Biochemist: The target is a GFA family protein from Pseudomonadota: MKIRHAACNCGRLRLSTHAEPTRISICHCLACQQRTGSAFGIQARFAEADVQVEGQSTEYLRIAESGDAVRYGFCPICGSTLFYRLLGVPGTISVPVGGFADPDFPAPTVSIYEEHRHRWLVLPDGIQHEY

The starting nanobody, numbered sequentially rather than by an antibody scheme, is: EVQLVESGGGLVQPGGSLRLSCAASDYDSDDYDNGWYRQAPGKGREFVAAIILDDRAGYADSVKGRFTISRDNSKNTVYLQMNSLRAEDTAVYYCAALKRGTSSQDYWGQGTQVTVSS

Structural biologist: All structures and outcomes here come from comparing computed models, not from measurements.

Biochemist: What does Ala57Leu + Gly58Trp do in the binder's CDR2?

Structural biologist: It is expected to reduce affinity sharply. Both original residues graze target Ile63, and Gly58 also grazes target Gly67. With the larger side chains, the binder cannot be placed reliably, perhaps for lack of room. The starting design remains our reference.

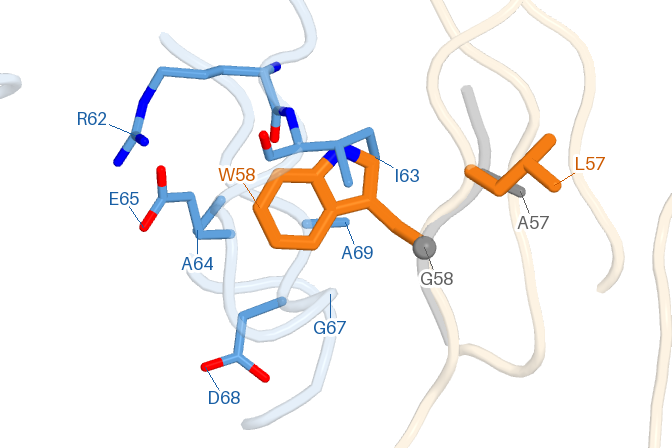
Ala57Leu + Gly58Trp overlaid on the earlier pose near target Ile63 and Gly67, with old side chains gray, new ones orange and target residues blue. Throughout, dashed lines are the polar contacts of just the one model drawn; the text counts only contacts that most of the models share.

Biochemist: What about Lys99Arg in CDR3?

Structural biologist: That is expected to enhance affinity, and it becomes the reference. The lysine rests against target Glu59, and its backbone hydrogen-bonds to target Arg71. Arginine keeps both contacts, adding a salt bridge to Glu59 and a hydrogen bond to target Ser57. Binder Ser104 also gains a backbone hydrogen bond to target Gln56. The broad guanidinium group can engage several partners, which apparently outweighs its closeness to the positive Arg71.

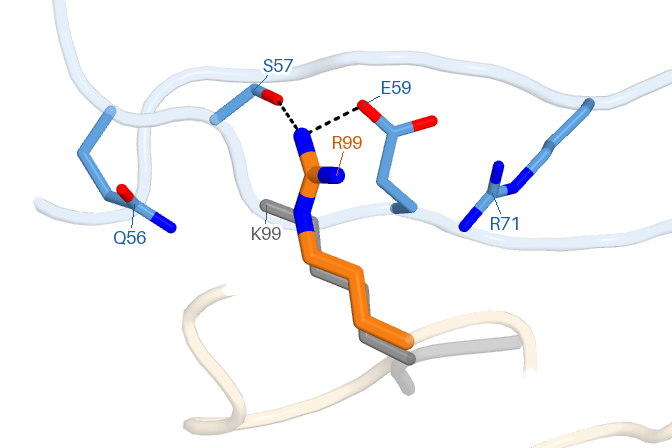
Lys99Arg with target Gln56, Ser57, Glu59 and Arg71.

Biochemist: How does Gly58Asn + Leu98Tyr fare, spanning CDR2 and CDR3?

Structural biologist: It is computed to be strongly unfavorable. In the reference, binder Gly58 lies just against target Ile63 and Gly67, while Leu98 leans on target Arg71. The variant has no dependable binding arrangement. Both residues grow, and this trial cannot separate their effects.

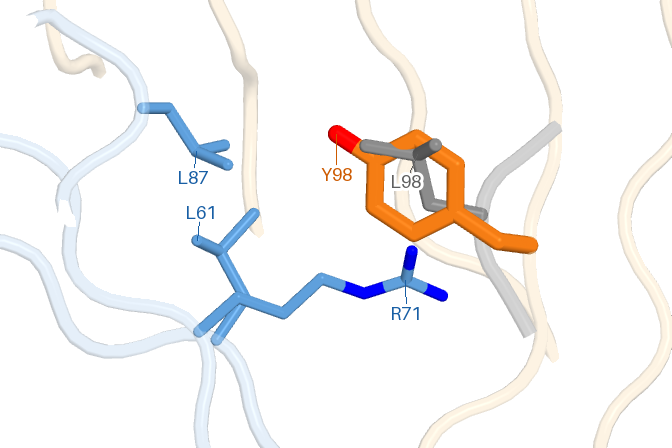
Leu98Tyr overlaid on the earlier pose near target Leu61, Arg71 and Leu87.

Biochemist: And Ile52Asn + Thr102Arg, in the same two loops?

Structural biologist: The pair is computed to be favorable, so both mutations join the reference. Binder Asn52 sits against target Leu61 and Ile63, as the isoleucine does, so a polar amide seems acceptable beside these hydrophobic side chains. Neither residue at binder position 102 holds a lasting contact. The contacts don't explain the gain.

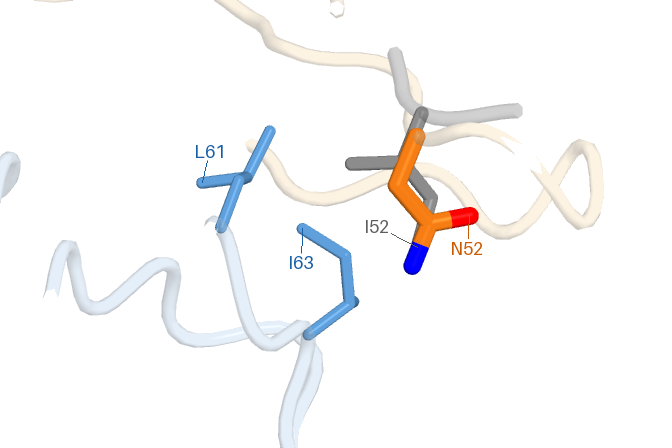
Ile52Asn with target Leu61 and Ile63.

Biochemist: What happens next door, with Ile51Gln?

Structural biologist: Predicted affinity is essentially unchanged, and the reference keeps Ile51. Either residue only brushes target Leu61, so the added polarity probably matters little to the interface.

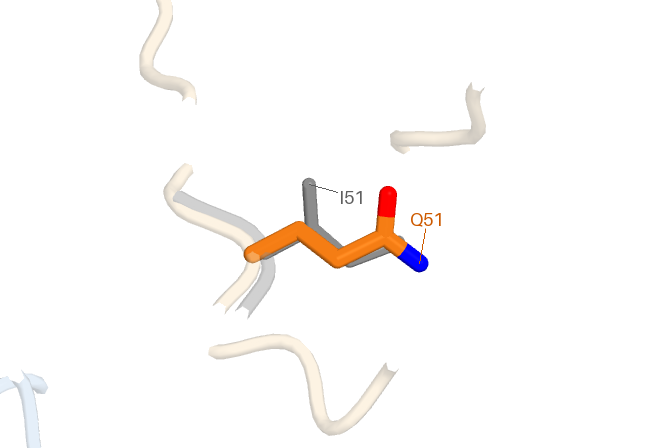
Ile51Gln, with no target residue near enough to be drawn.

Biochemist: Back in CDR3, what comes of Gly101Leu + Ser104Tyr?

Structural biologist: This is expected to reduce affinity. Binder position 101 trades a faint contact with target Thr58 for one with Ser57, and position 104 loses its light touch on target Gln56. The extra bulk buys no real packing, and replacing glycine may restrict the loop's shape.

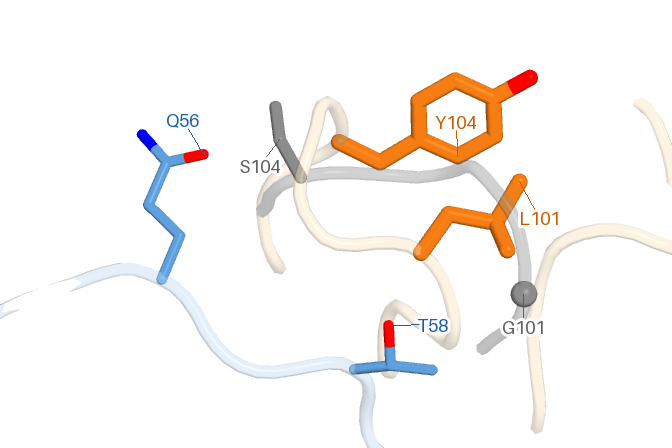
Gly101Leu + Ser104Tyr with target Gln56 and Thr58.

Biochemist: How about Asp33Phe + Ala50Tyr, in CDR1 and CDR2?

Structural biologist: Together they are computed to be highly unfavorable. Binder Asp33 lies against target Leu61, and Ala50 just reaches target Leu61 and Ile63. Aromatic rings might seem suited to that hydrophobic patch, but no convincing complex emerges. One or both may be too large.

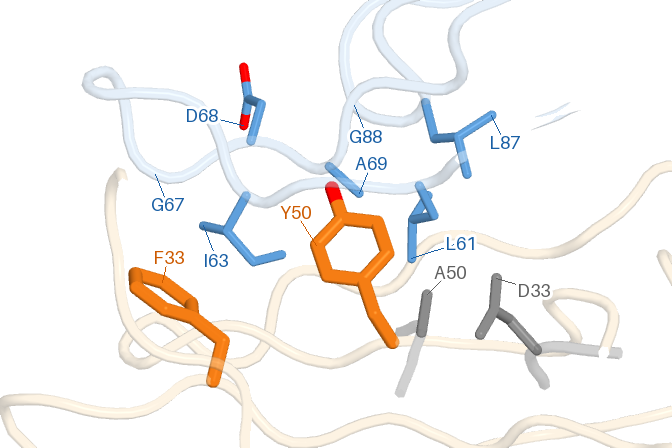
Asp33Phe + Ala50Tyr with target Leu61, Ile63, Ala69 and Leu87.

Biochemist: What is the prediction for Arg56Thr + Asp106Met?

Structural biologist: The pair is expected to reduce affinity greatly. In CDR2, Arg56 presses on target Ile63 and hydrogen-bonds to its backbone, while in CDR3, Asp106 forms a salt bridge with target Arg71. The variant's placement is uncertain. Methionine cannot make that bridge and threonine may be too short for the hydrogen bond, so either could be responsible.

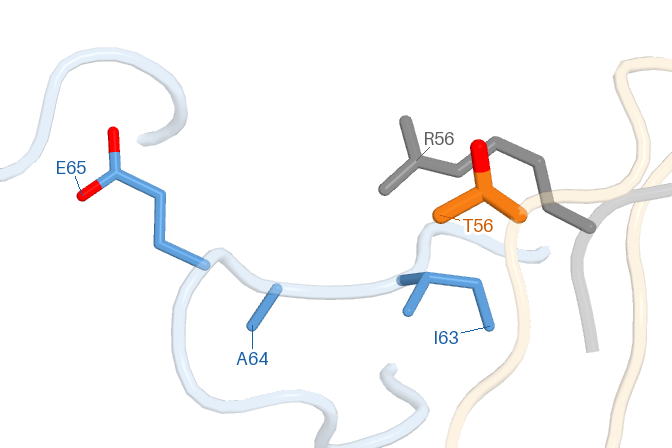
Arg56Thr with target Ile63, Ala64 and Glu65.

Biochemist: And Ala50Tyr by itself?

Structural biologist: It is computed to be strongly unfavorable. Alanine's glancing contacts with target Leu61 and Ile63 give way to a complex that cannot be modelled with confidence, suggesting there is no space for a ring. This mutation could account for the earlier paired result, though that doesn't show Asp33Phe is harmless.

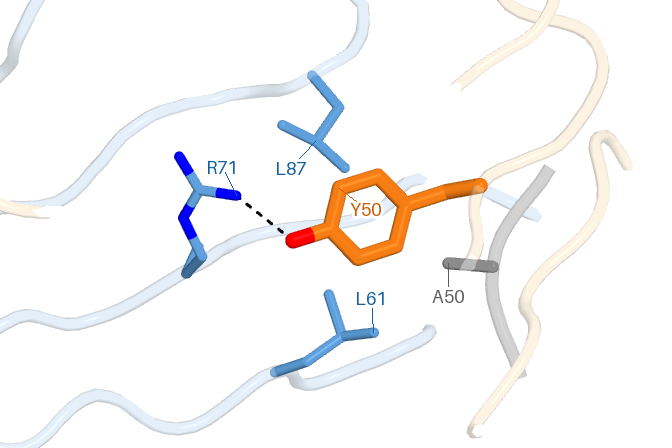
Ala50Tyr with target Leu61, Arg71 and Leu87.

Biochemist: Where does Arg56Gln + Ala57Gly in CDR2 leave us?

Structural biologist: It is expected to enhance affinity, and both mutations are carried forward. Binder Gln56 still nestles against target Ile63, without arginine's hydrogen bond to that backbone. Binder Gly57 keeps alanine's slight contact with Ile63 but not with target Gly67. Lost contacts hardly explain a gain, though glycine might let the loop settle more comfortably.

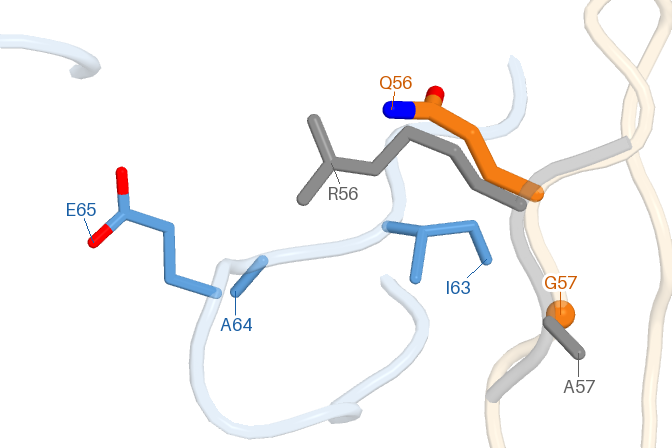
Arg56Gln + Ala57Gly with target Ile63, Ala64 and Glu65.

Biochemist: What does Asn52Ile + Leu98Tyr do?

Structural biologist: It is computed to be very unfavorable. In the current reference, binder Asn52 hydrogen-bonds to the backbone of target Leu61, besides contacting Leu61 and Ile63. An isoleucine side chain cannot make that bond, and tyrosine may fit less well than Leu98 beside target Arg71. With no trustworthy structure for the variant, both remain inferences.

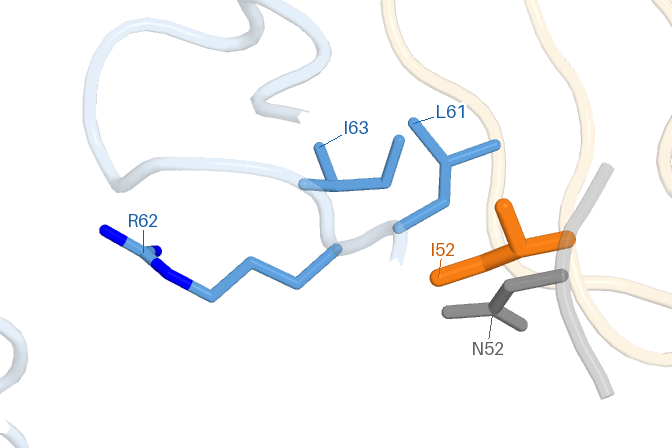
Asn52Ile with target Leu61, Arg62 and Ile63.

Biochemist: Suppose the trial is Leu98Tyr + Arg99Lys, both in CDR3?

Structural biologist: That is expected to reduce affinity substantially. Binder Tyr98 reaches target Leu61 as well as Arg71, but Lys99 holds none of arginine's contacts with target Ser57, Glu59 and Arg71. Binder Asn52 also loses its hydrogen bond to Leu61. Lysine does make contacts in the starting design, so the tyrosine may be displacing its neighbors, although Leu98Tyr is never tested alone.

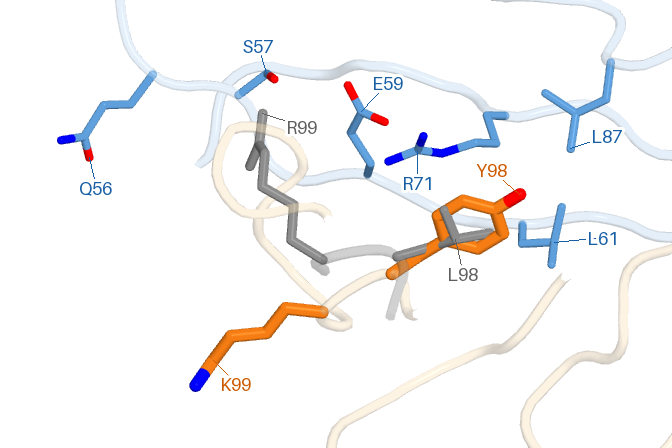
Leu98Tyr + Arg99Lys with target Ser57, Glu59, Leu61 and Arg71.

Biochemist: How does Asp33Val in CDR1 turn out?

Structural biologist: It is computed to be strongly unfavorable. Valine, like aspartate, sits against target Leu61, but the hydrogen bond from binder Asn52 to that residue's backbone disappears. Aspartate may help position the asparagine, a polar role that a hydrophobic side chain would not fill.

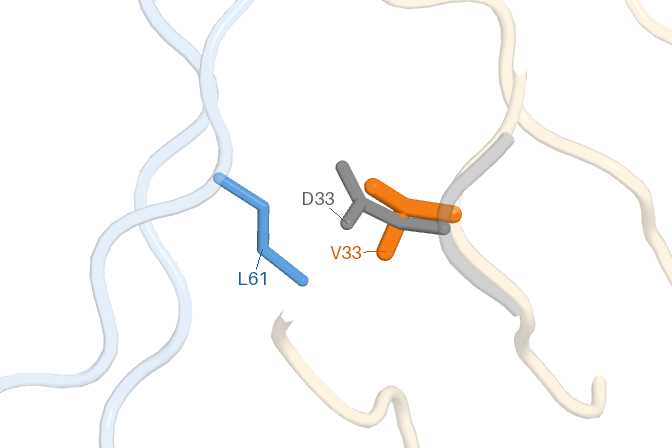
Asp33Val with target Leu61.

Biochemist: And Gly57Thr + Arg99Lys, in CDR2 and CDR3?

Structural biologist: These are expected to reduce affinity. Binder Thr57 skims target Ile63, as glycine does, and also Gly67. Lys99 retains the hydrogen bonds to target Ser57 and still touches Glu59, but lacks the salt bridge and the backbone bond to target Arg71. Framework Lys64 also stops resting on target Gly67. This fits the earlier preference for arginine, though threonine may contribute.

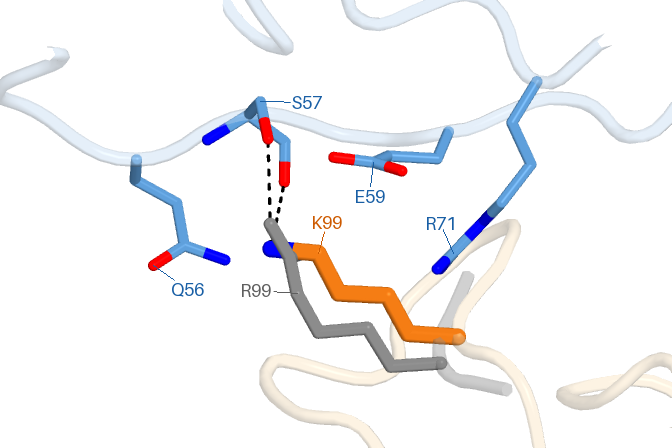
Arg99Lys with target Gln56, Ser57, Glu59 and Arg71.

Biochemist: What of Gly58Tyr in CDR2?

Structural biologist: On its own, it is expected to reduce affinity severely. Glycine makes only light contact with target Ile63 and Gly67, yet with tyrosine the binder finds no well-defined position. The variants containing tryptophan or asparagine here behave similarly, so the site probably needs glycine's small size or backbone freedom.

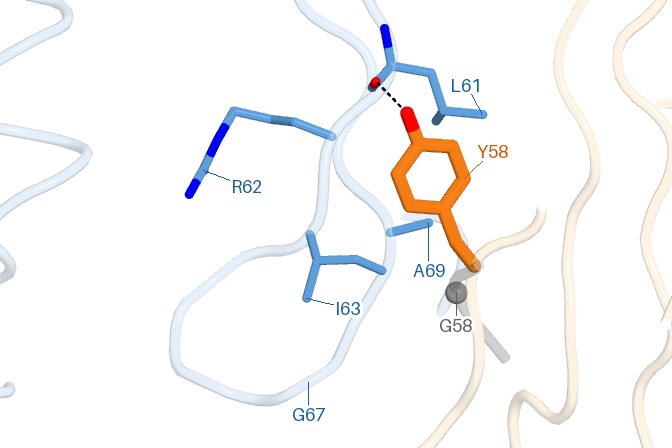
Gly58Tyr with target Leu61, Ile63, Gly67 and Ala69.

Biochemist: How does Ala50Val + Arg99Tyr compare with the reference?

Structural biologist: It is computed to be unfavorable. Binder Ala50 now rests on target Leu61, and valine extends that packing to target Leu87. However, Tyr99 keeps only the backbone bond to target Arg71, giving up Ser57 and Glu59. Binder Phe47 and Leu98 also lose their packing against target Ala69 and Arg71, respectively. Losing arginine's charge and hydrogen bonds plausibly outweighs anything valine adds.

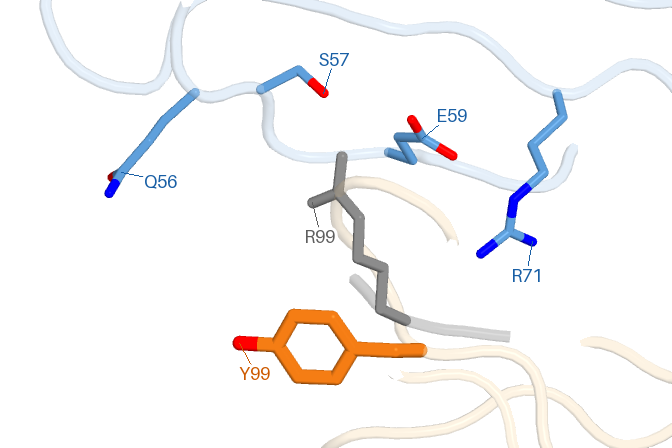
Arg99Tyr with target Gln56, Ser57, Glu59 and Arg71.

Biochemist: What follows from Arg100Gln + Gly101Lys in CDR3?

Structural biologist: The combination is expected to reduce affinity. Binder position 100 keeps its backbone-to-backbone hydrogen bond with target Glu59, while position 101 shifts its faint contact from target Thr58 to Ser57. Binder Arg102 gains packing against target Val53 and hydrogen bonds to the backbones of Val53 and Gly55. But Arg99 loses its hydrogen bonds to target Ser57, and Leu98 comes away from target Arg71. The loop seems to exchange central contacts for less useful peripheral ones.

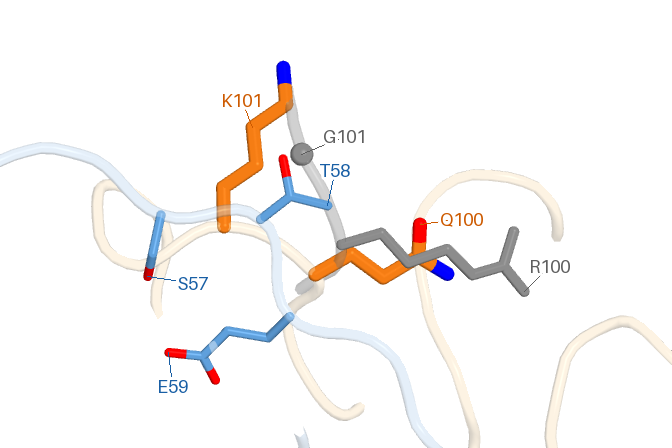
Arg100Gln + Gly101Lys with target Ser57, Thr58 and Glu59.

Biochemist: Which design comes out best overall?

Structural biologist: The one carrying Ile52Asn + Arg56Gln + Ala57Gly + Lys99Arg + Thr102Arg. Together these are expected to enhance affinity greatly over the start, and the interface is predicted with moderate confidence. Its sequence is: EVQLVESGGGLVQPGGSLRLSCAASDYDSDDYDNGWYRQAPGKGREFVAAINLDDQGGYADSVKGRFTISRDNSKNTVYLQMNSLRAEDTAVYYCAALRRGRSSQDYWGQGTQVTVSS

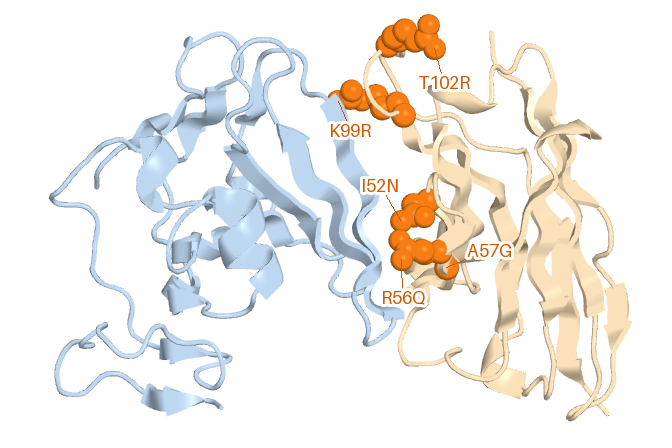
The whole final complex, with the target pale blue, the binder pale orange and side chains that differ from the start as orange spheres.

Biochemist: So what does this target want from a binder?

Structural biologist: The predictions favor arginine at binder position 99, where it engages target Ser57 and Glu59. That is the only gain traced to a single mutation. Nearby, binder Leu98 and Asp106 meet target Arg71 with an aliphatic side chain and a negative charge, and the backbone of position 100 pairs with that of target Glu59.

Around target Leu61 and Ile63, the models prefer small or polar binder residues: Asp33, Ala50, a hydrogen-bonding Asn52, Gln56, and glycines at 57 and 58. The evidence for 52, 56 and 57 comes only from paired mutations.

The framework contributes contacts that no trial tests directly. Binder Phe47 covers target Ala69 and Leu87, binder Tyr59 pairs backbones with target Gly67, and binder Lys64 bonds to the backbone of target Ser66 and forms a salt bridge with target Asp68.

The predictions argue against tyrosine at binder position 50, valine at 33, and replacing Gly58 or Arg99. Less directly, they disfavor tyrosine at 98 and long side chains at 101. Even beside this target's hydrophobic patch, they favor a compact fit with well-placed polar groups over added bulk.